The target was a cyclase/dehydrase from Amycolatopsis decaplanina, possibly one domain of the full protein. Its site consisted of several loops and the adjoining face of a helix, and the binder was a helical minibinder of 84 residues. All structures and binding effects described here came from computation, and none was measured in an experiment.

Target sequence: MPANIDNTIHIDAPIDFVWRMTNEVESWPSLFSEYESVNVLHREGSTIRFRLSTKPDADGTTWTWVSDRTADEQNRTVHAHRVETGPFRFMNIRWFYTESGTGTKMRWAQEFSMRPDAKVDDETMAEHLQRRTVAQMAHVKKKVEEEFRRSPRARA

Starting binder sequence: MKNLSKKFLKSYNGIFKNKDKSLAKAKNLSDLLTVYKEFYFNIVMSLWKHDFSSEETDVYYNILIKAKGIIAILKKLKKAEKKQ

Modelled complex:
Amino acid sequence: MPANIDNTIHIDAPIDFVWRMTNEVESWPSLFSEYESVNVLHREGSTIRFRLSTKPDADGTTWTWVSDRTADEQNRTVHAHRVETGPFRFMNIRWFYTESGTGTKMRWAQEFSMRPDAKVDDETMAEHLQRRTVAQMAHVKKKVEEEFRRSPRARA
Amino acid sequence: MKNLSKKFLKSYNGIFKNKDKSLAKAKNLSDLLTVYKEFYFNIVMSLWKHDFSSEETDVYYNILIKAKGIIAILKKLKKAEKKQ
């Protein structure tokens, strides 16, 4: 029985701006507080394979994994999954963007299950990811809104 | 605790330092609950990621038992606070 977490945040910036900032994966170390590096391994159309590495956690461990990610700008959706699954049996991610007044609603949905040999069960991982995802979405909101306020369009 | 590896001590000291820093900032029962849930999570993930000795693993398992107890108590206290 897979676990699901699903979070939405309002970003006070136009959808085109939010889309571009959040889909430039090479800039994710600046956009997310928990990521150290992103290395794009392969690009084919709107699909990339990339290696993501985290900053060290409390025990000094960095996590690194490879994911495939497809961005569909026409529908303002992203689909991604881990290729190197680590402690997960699978981890699937979807992002959805919709206009909301003059801003953007950005939705981050995660579906996963844990490997049998992982020492953390689905519920425990879901609670952890929920806390981290909410925190990361707030950080993304702050960075995108700050950058939008600096843009010439915002001043006009 | 003889024969504790550098790898284990780095994990142990880092996790406890993080927990203590988070405790110093905690303002309410919800914050405390979050601190101990993340403490528990960090230990379990450390056990999964590293091949610690049986002695080192036993140290962490004993701490996890205590952390589970603390989390259970905090959940009950938070539930009682909500009824006020």

The target's loops presented Asp57 to Trp63, Gly86 and Pro87, and Arg115 to Val120, while its helix presented Thr124, Met125, Glu127, His128 and Arg131. The binder met them mainly with its second helix. Every substitution below was made in the binder, and each mutant was compared with the parent sequence, meaning the best design up to that point.

Gly14 to Ser with Asn42 to His was predicted to be very damaging. Both original residues had only grazed target Ala58, whereas Ser14 packed on target Asp59 and His42 on Ala58. Elsewhere, binder Ile15 lost its packing on Ala58, Ser46 its packing on Asp59, and His50 its hydrogen bond to Asp59. The new side chains may have displaced this loop from its established partners.

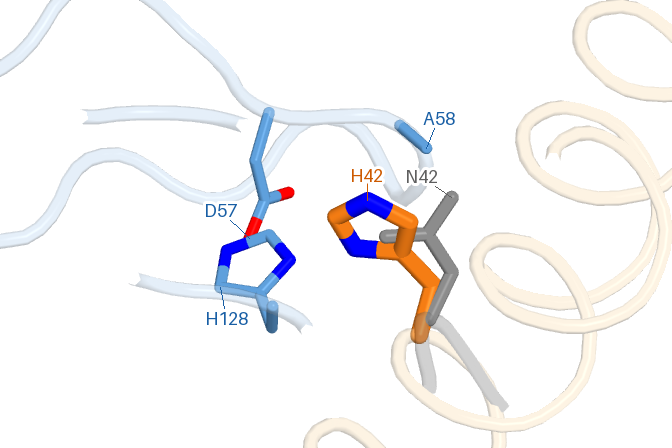
Asn42 to His near target Asp57, Ala58 and His128, with the old side chain gray, the new one orange and target residues blue. The close-ups each come from a single predicted structure, whose polar contacts are dashed; the text goes by what most predictions agree on, which may be fewer bonds.

A mutant combining Ile15 to Val, Phe41 to Glu and Leu47 to Ile scored far below the parent and could not be placed reliably on the target. Phe41 had lain against target Val120, Met125 and His128, so a carboxylate on that largely nonpolar patch was a plausible cause. However, Ile15 and Leu47 had also made contacts, with the target's Ala58 loop and Lys119 respectively.

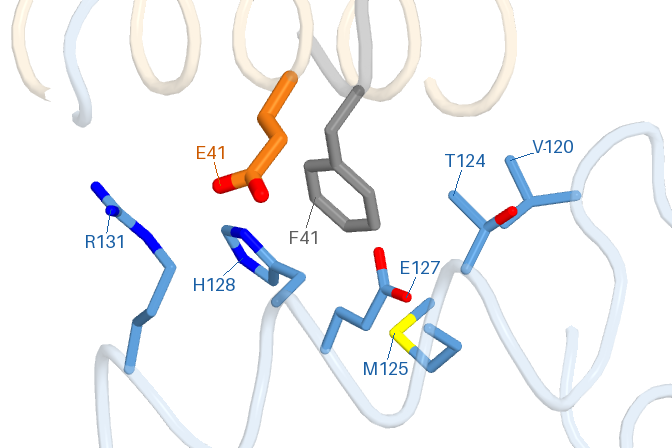
Phe41 to Glu among target Val120, Met125, His128 and their neighbours.

Val44 to Ile together with Trp48 to Phe was disfavored by the calculation. Ile44 kept the packing on target Lys119 and Val120. Phe48 stayed against target Trp63, Gly86, Pro87 and Ala118 and reached Asp117, but both it and binder Leu47 lost Lys119. The smaller ring perhaps filled the space between the loops less well.

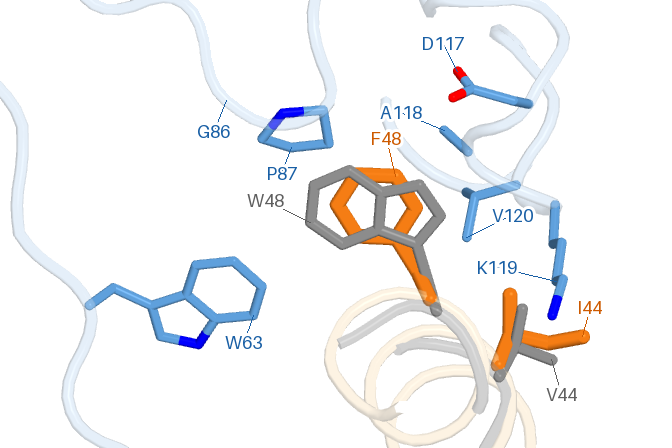
Trp48 to Phe and Val44 to Ile, with target Trp63, Pro87 and Asp117 to Val120.

With Glu38 to Asp, Leu47 to Gln and Lys49 to Tyr, the binder was predicted to bind much more weakly. The shorter Asp38 retained the salt bridge to target Arg131 but lost both the packing on it and the hydrogen bond to His128. Gln47 hardly reached target Lys119, and binder Trp48 lost that contact too. Tyr49 packed on target Thr61 and Trp63 as lysine had, so suspicion fell mainly on the other two substitutions.

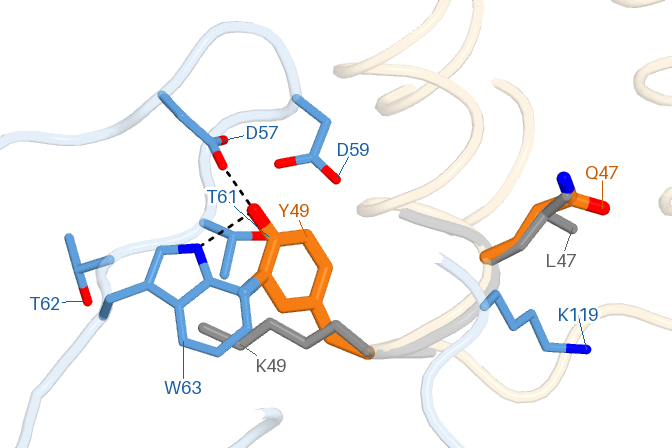
Lys49 to Tyr and Leu47 to Gln, with target Thr61, Trp63 and Lys119.

Asn18 to Arg plus Leu47 to Lys was far inferior by the score, and no dependable complex emerged. Asn18 had packed on target Ala58, and Leu47 on Lys119. Arginine may have been too long for the first spot, and Lys47 would have put like charges side by side at the second.

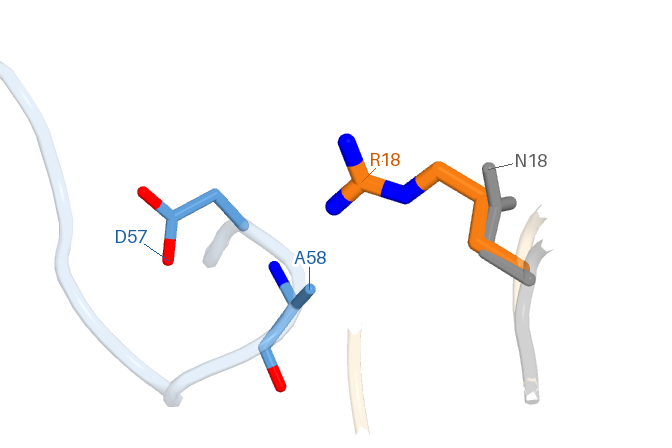
Asn18 to Arg beside target Asp57 and Ala58.

Val35 to Ala and Ile73 to Glu were predicted to be tolerated as a pair, scoring about level with the parent. Neither position had a persistent target contact before or after. As with every tie, the parent sequence was kept.

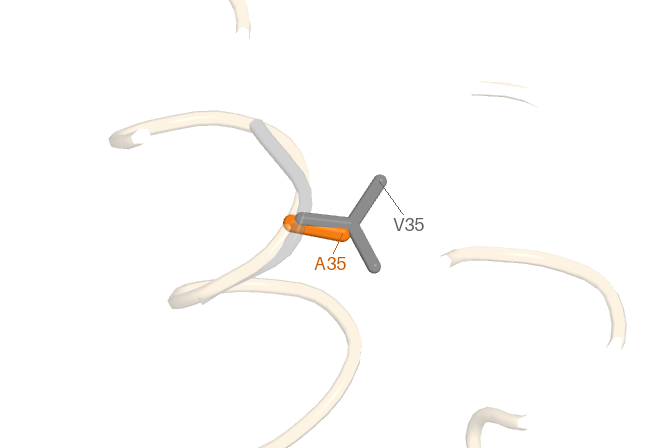
Val35 to Ala, with no target residue near enough to be drawn.

The calculation was also roughly indifferent to Asn42 to Val, Lys49 to Ala and Tyr61 to Arg. Val42 only brushed target Ala58 and Asp59, and Ala49 kept target Trp63 while giving up Thr61. Arg61 lacked the tyrosine's faint contact with target Lys119, from which binder Leu47 also withdrew. A long, charged side chain at position 49 therefore seemed dispensable in this combination.

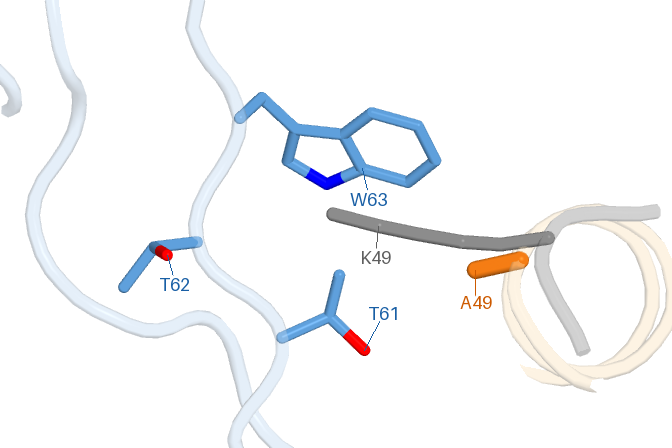
Lys49 to Ala next to target Thr61, Thr62 and Trp63.

Leu47 to Val with Tyr61 to Phe scored below the parent. Valine scarcely reached target Lys119, where leucine had packed, and Phe61 made no steady contact with it. Both substitutions removed atoms near this lysine, which probably left it less well covered.

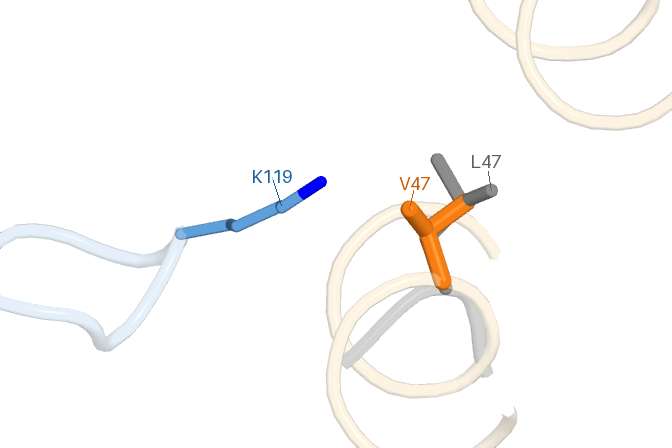
Leu47 to Val beside target Lys119.

Trp48 to Tyr combined with His50 to Lys was predicted to be damaging. Tyr48 held target Trp63, Pro87 and Ala118 and gained Asp117, but lost Gly86 and Lys119; binder Leu47 lost Lys119 as well. His50, in the loop after the second helix, had hydrogen-bonded to target Asp59 and Thr61, whereas Lys50 bonded only to the Asp59 backbone. Either set of losses could have contributed.

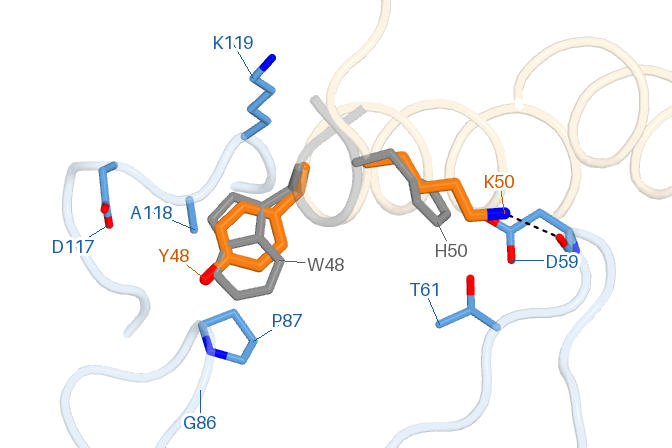
Trp48 to Tyr and His50 to Lys, with target Asp59, Thr61, Pro87 and Asp117 to Lys119.

The mutant carrying Phe41 to Ile and Lys49 to Met was inferior by the score. Both new side chains kept their predecessors' partners, and binder Tyr61 gained a hydrogen bond to target Lys119. However, binder Met45 lost target Val120 and Leu47 lost Lys119. Replacing a flat ring with a branched side chain may have altered how the helix sat.

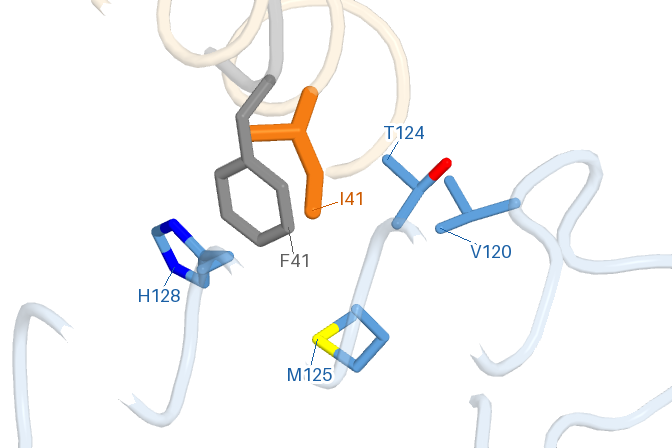
Phe41 to Ile against target Val120, Thr124, Met125 and His128.

Asn3 to Lys, Asn42 to Gln and Trp48 to Tyr together scored about the same as the parent. Position 3 remained off the interface, and Gln42 still only skimmed target Ala58. Tyr48 kept target Trp63, Pro87 and Ala118 without Gly86 or Lys119, while binder Lys37 no longer lay close to the like-charged target Arg131. Tyrosine at position 48 was thus not always costly.

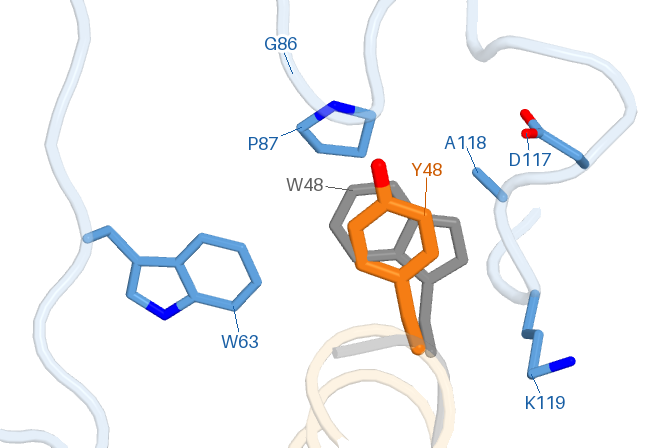
Trp48 to Tyr among target Trp63, Gly86, Pro87 and Asp117 to Lys119.

Thr34 to Ile, Phe41 to Tyr and Asn42 to Phe were predicted to be advantageous, and this mutant became the parent sequence. Ile34 still packed on target Arg131, and Tyr41 on Val120, Met125 and His128. The clearest difference was Phe42, which packed on target Asp57, Ala58 and His128, spanning loop and helix where asparagine had made only a glancing contact. Binder Lys37 added packing on target Glu127 and avoided Arg131, although Trp48 lost Lys119. Filling the gap at position 42 was a likely benefit, but it was not tested alone.

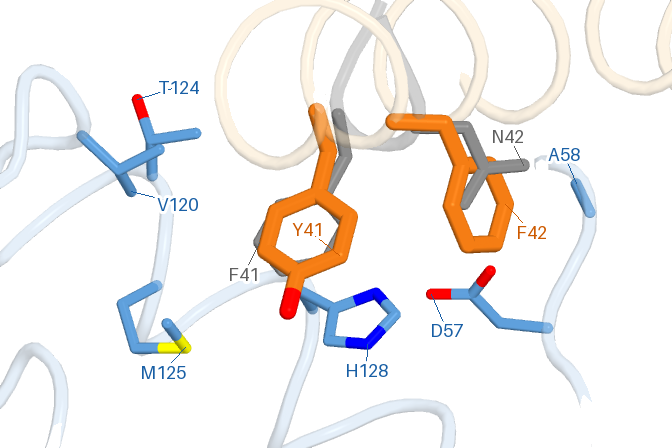
Phe41 to Tyr and Asn42 to Phe, with target Asp57, Ala58, Val120, Met125 and His128.

Against this new parent, Phe42 to Gln, Val44 to Lys and Trp48 to Tyr were disfavored by the calculation. Gln42 fell back to a marginal contact with target Ala58. Lys44 kept the packing on target Lys119 and Val120 and bonded to the Lys119 backbone, but brought a positive charge near that lysine. Tyr48 touched Lys119 yet lacked the hydrogen bond that Trp48 made to the target Asp117 backbone in this parent. The result was consistent with a useful role for Phe42, without isolating it.

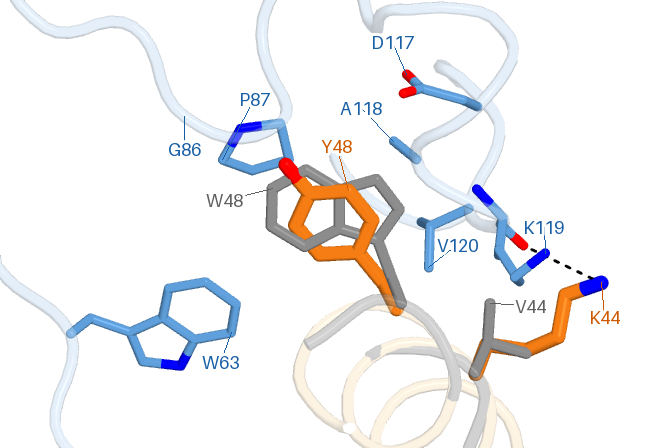
Trp48 to Tyr and Val44 to Lys, with target Trp63, Pro87 and Asp117 to Val120.

Ser11 to Asn with Tyr40 to Arg scored far below the parent and gave no trustworthy binding pose. Ser11 had been just within reach of target Asp59, and Tyr40 had packed on target Thr124. These modest contacts did not readily explain so large a drop.

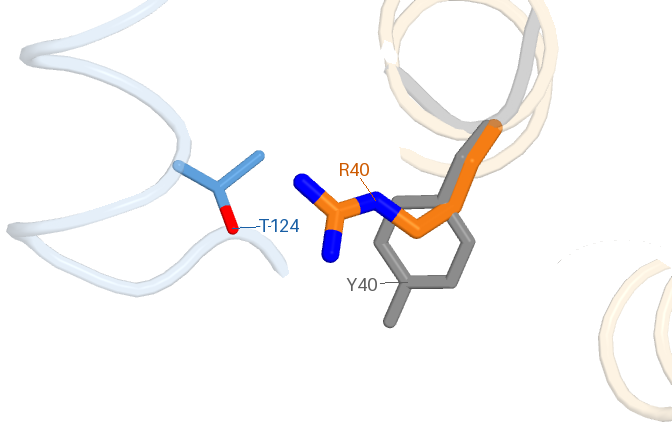
Tyr40 to Arg near target Thr124, with the mutant laid onto the parent's pose.

Ile15 to Val, Glu38 to Ile and Val44 to Ser were predicted to be severely damaging, leaving the binder's placement uncertain. Isoleucine could supply neither Glu38's salt bridge to target Arg131 nor its hydrogen bond to His128. The other substitutions trimmed nonpolar surface facing target Ala58 and Asp59, and Lys119 and Val120, so three parts of the interface were probably weakened at once.

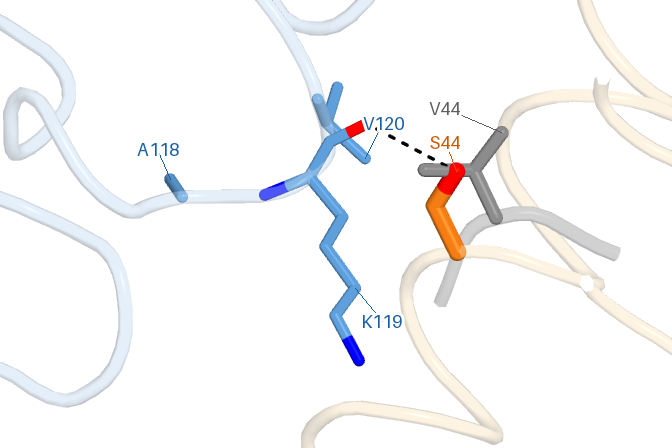
Val44 to Ser beside target Ala118, Lys119 and Val120.

Although chemically conservative, Ile34 to Leu, Lys37 to Arg and Lys49 to Arg were strongly disfavored by the calculation. Leu34 still packed on target Arg131, but Arg37 touched Glu127 without the lysine's salt bridge. Arg49 kept target Trp63 and traded Thr61 packing for a hydrogen bond to the Thr62 backbone. Binder Met45 lost target Met125, while Ile15 gained a backbone hydrogen bond with Ala58. The new bonds apparently did not make up for the lost ion pair and packing.

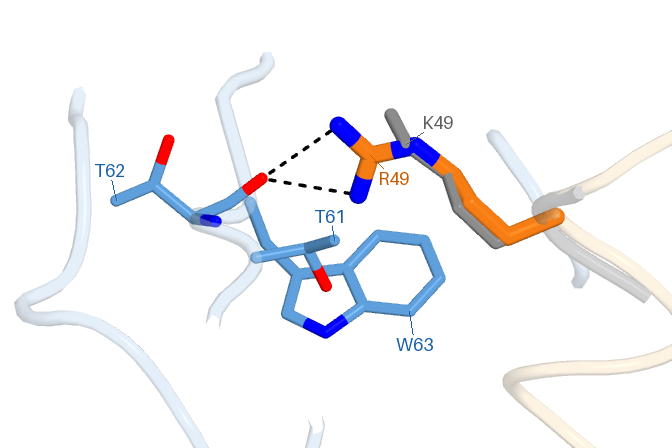
Lys49 to Arg next to target Thr61, Thr62 and Trp63.

With Val44 to Leu and His50 to Lys, the binder was predicted to bind more tightly, and both substitutions passed into the parent sequence. Leu44 presented a larger nonpolar side chain to target Lys119 and Val120, and binder Trp48 regained Lys119 while losing Gly86. Lys50 gave up the histidine's bond to target Thr61 but formed a salt bridge with Asp59 and a hydrogen bond to its backbone. That salt bridge had been absent from the earlier Lys50 mutant, suggesting that the lysine's value depended on its surroundings.

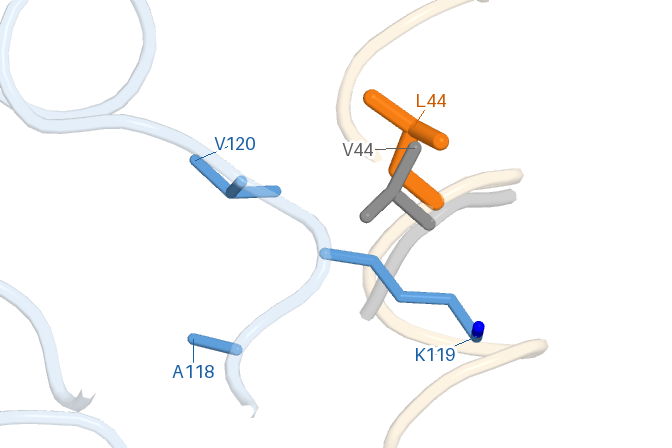
Val44 to Leu against target Ala118, Lys119 and Val120.

Gly14 to Ser, Asn18 to Ser and Trp48 to Asp scored far below the parent, with no credible pose. Trp48 had packed on target Trp63, Pro87, Ala118 and Lys119 and hydrogen-bonded to Asp117. Aspartate would have emptied much of that space and set a negative charge near Asp117. The two serines, both at positions facing target Ala58, may have added to the loss.

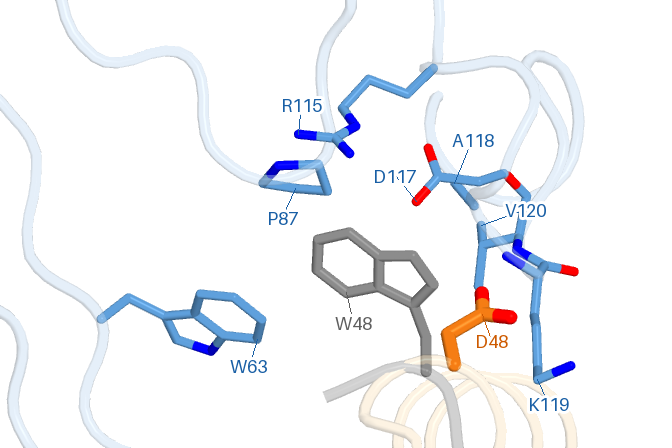
Trp48 to Asp among target Trp63, Pro87 and Asp117 to Val120, with the mutant laid onto the parent's pose.

The best design overall carried Thr34 to Ile, Phe41 to Tyr, Asn42 to Phe, Val44 to Leu and His50 to Lys. It scored far above the starting binder, and its interface was predicted with confidence.

Final binder sequence: MKNLSKKFLKSYNGIFKNKDKSLAKAKNLSDLLIVYKEFYYFILMSLWKKDFSSEETDVYYNILIKAKGIIAILKKLKKAEKKQ

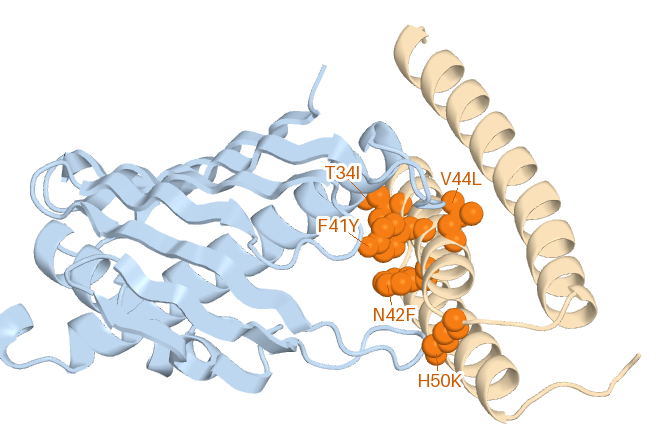
The final complex, with the target pale blue, the binder pale orange and side chains that differ from the start as orange spheres.

The predictions favored a binder helix with a large nonpolar face, although no substitution was tested singly. That face had an aromatic ring at position 41 against target Val120, Met125 and His128, and phenylalanine at 42 reaching from Ala58 to His128. Leucines at 44 and 47 covered target Lys119, Met45 lay between Trp63 and Met125, and tryptophan at 48 sat among Trp63, Pro87 and Ala118, where tyrosine was at best tolerated. Around this core, the calculation favored designs with binder Lys37 paired to target Glu127, Glu38 to Arg131 and His128, and Ser46 and Lys50 to Asp59, with Ile15 and Ile34 packing at the edges. Combinations to avoid, by the same predictions, were those that put acids at binder positions 41 or 48, placed lysine at 44 or 47, shortened Glu38 or Leu47, or replaced Gly14 with serine.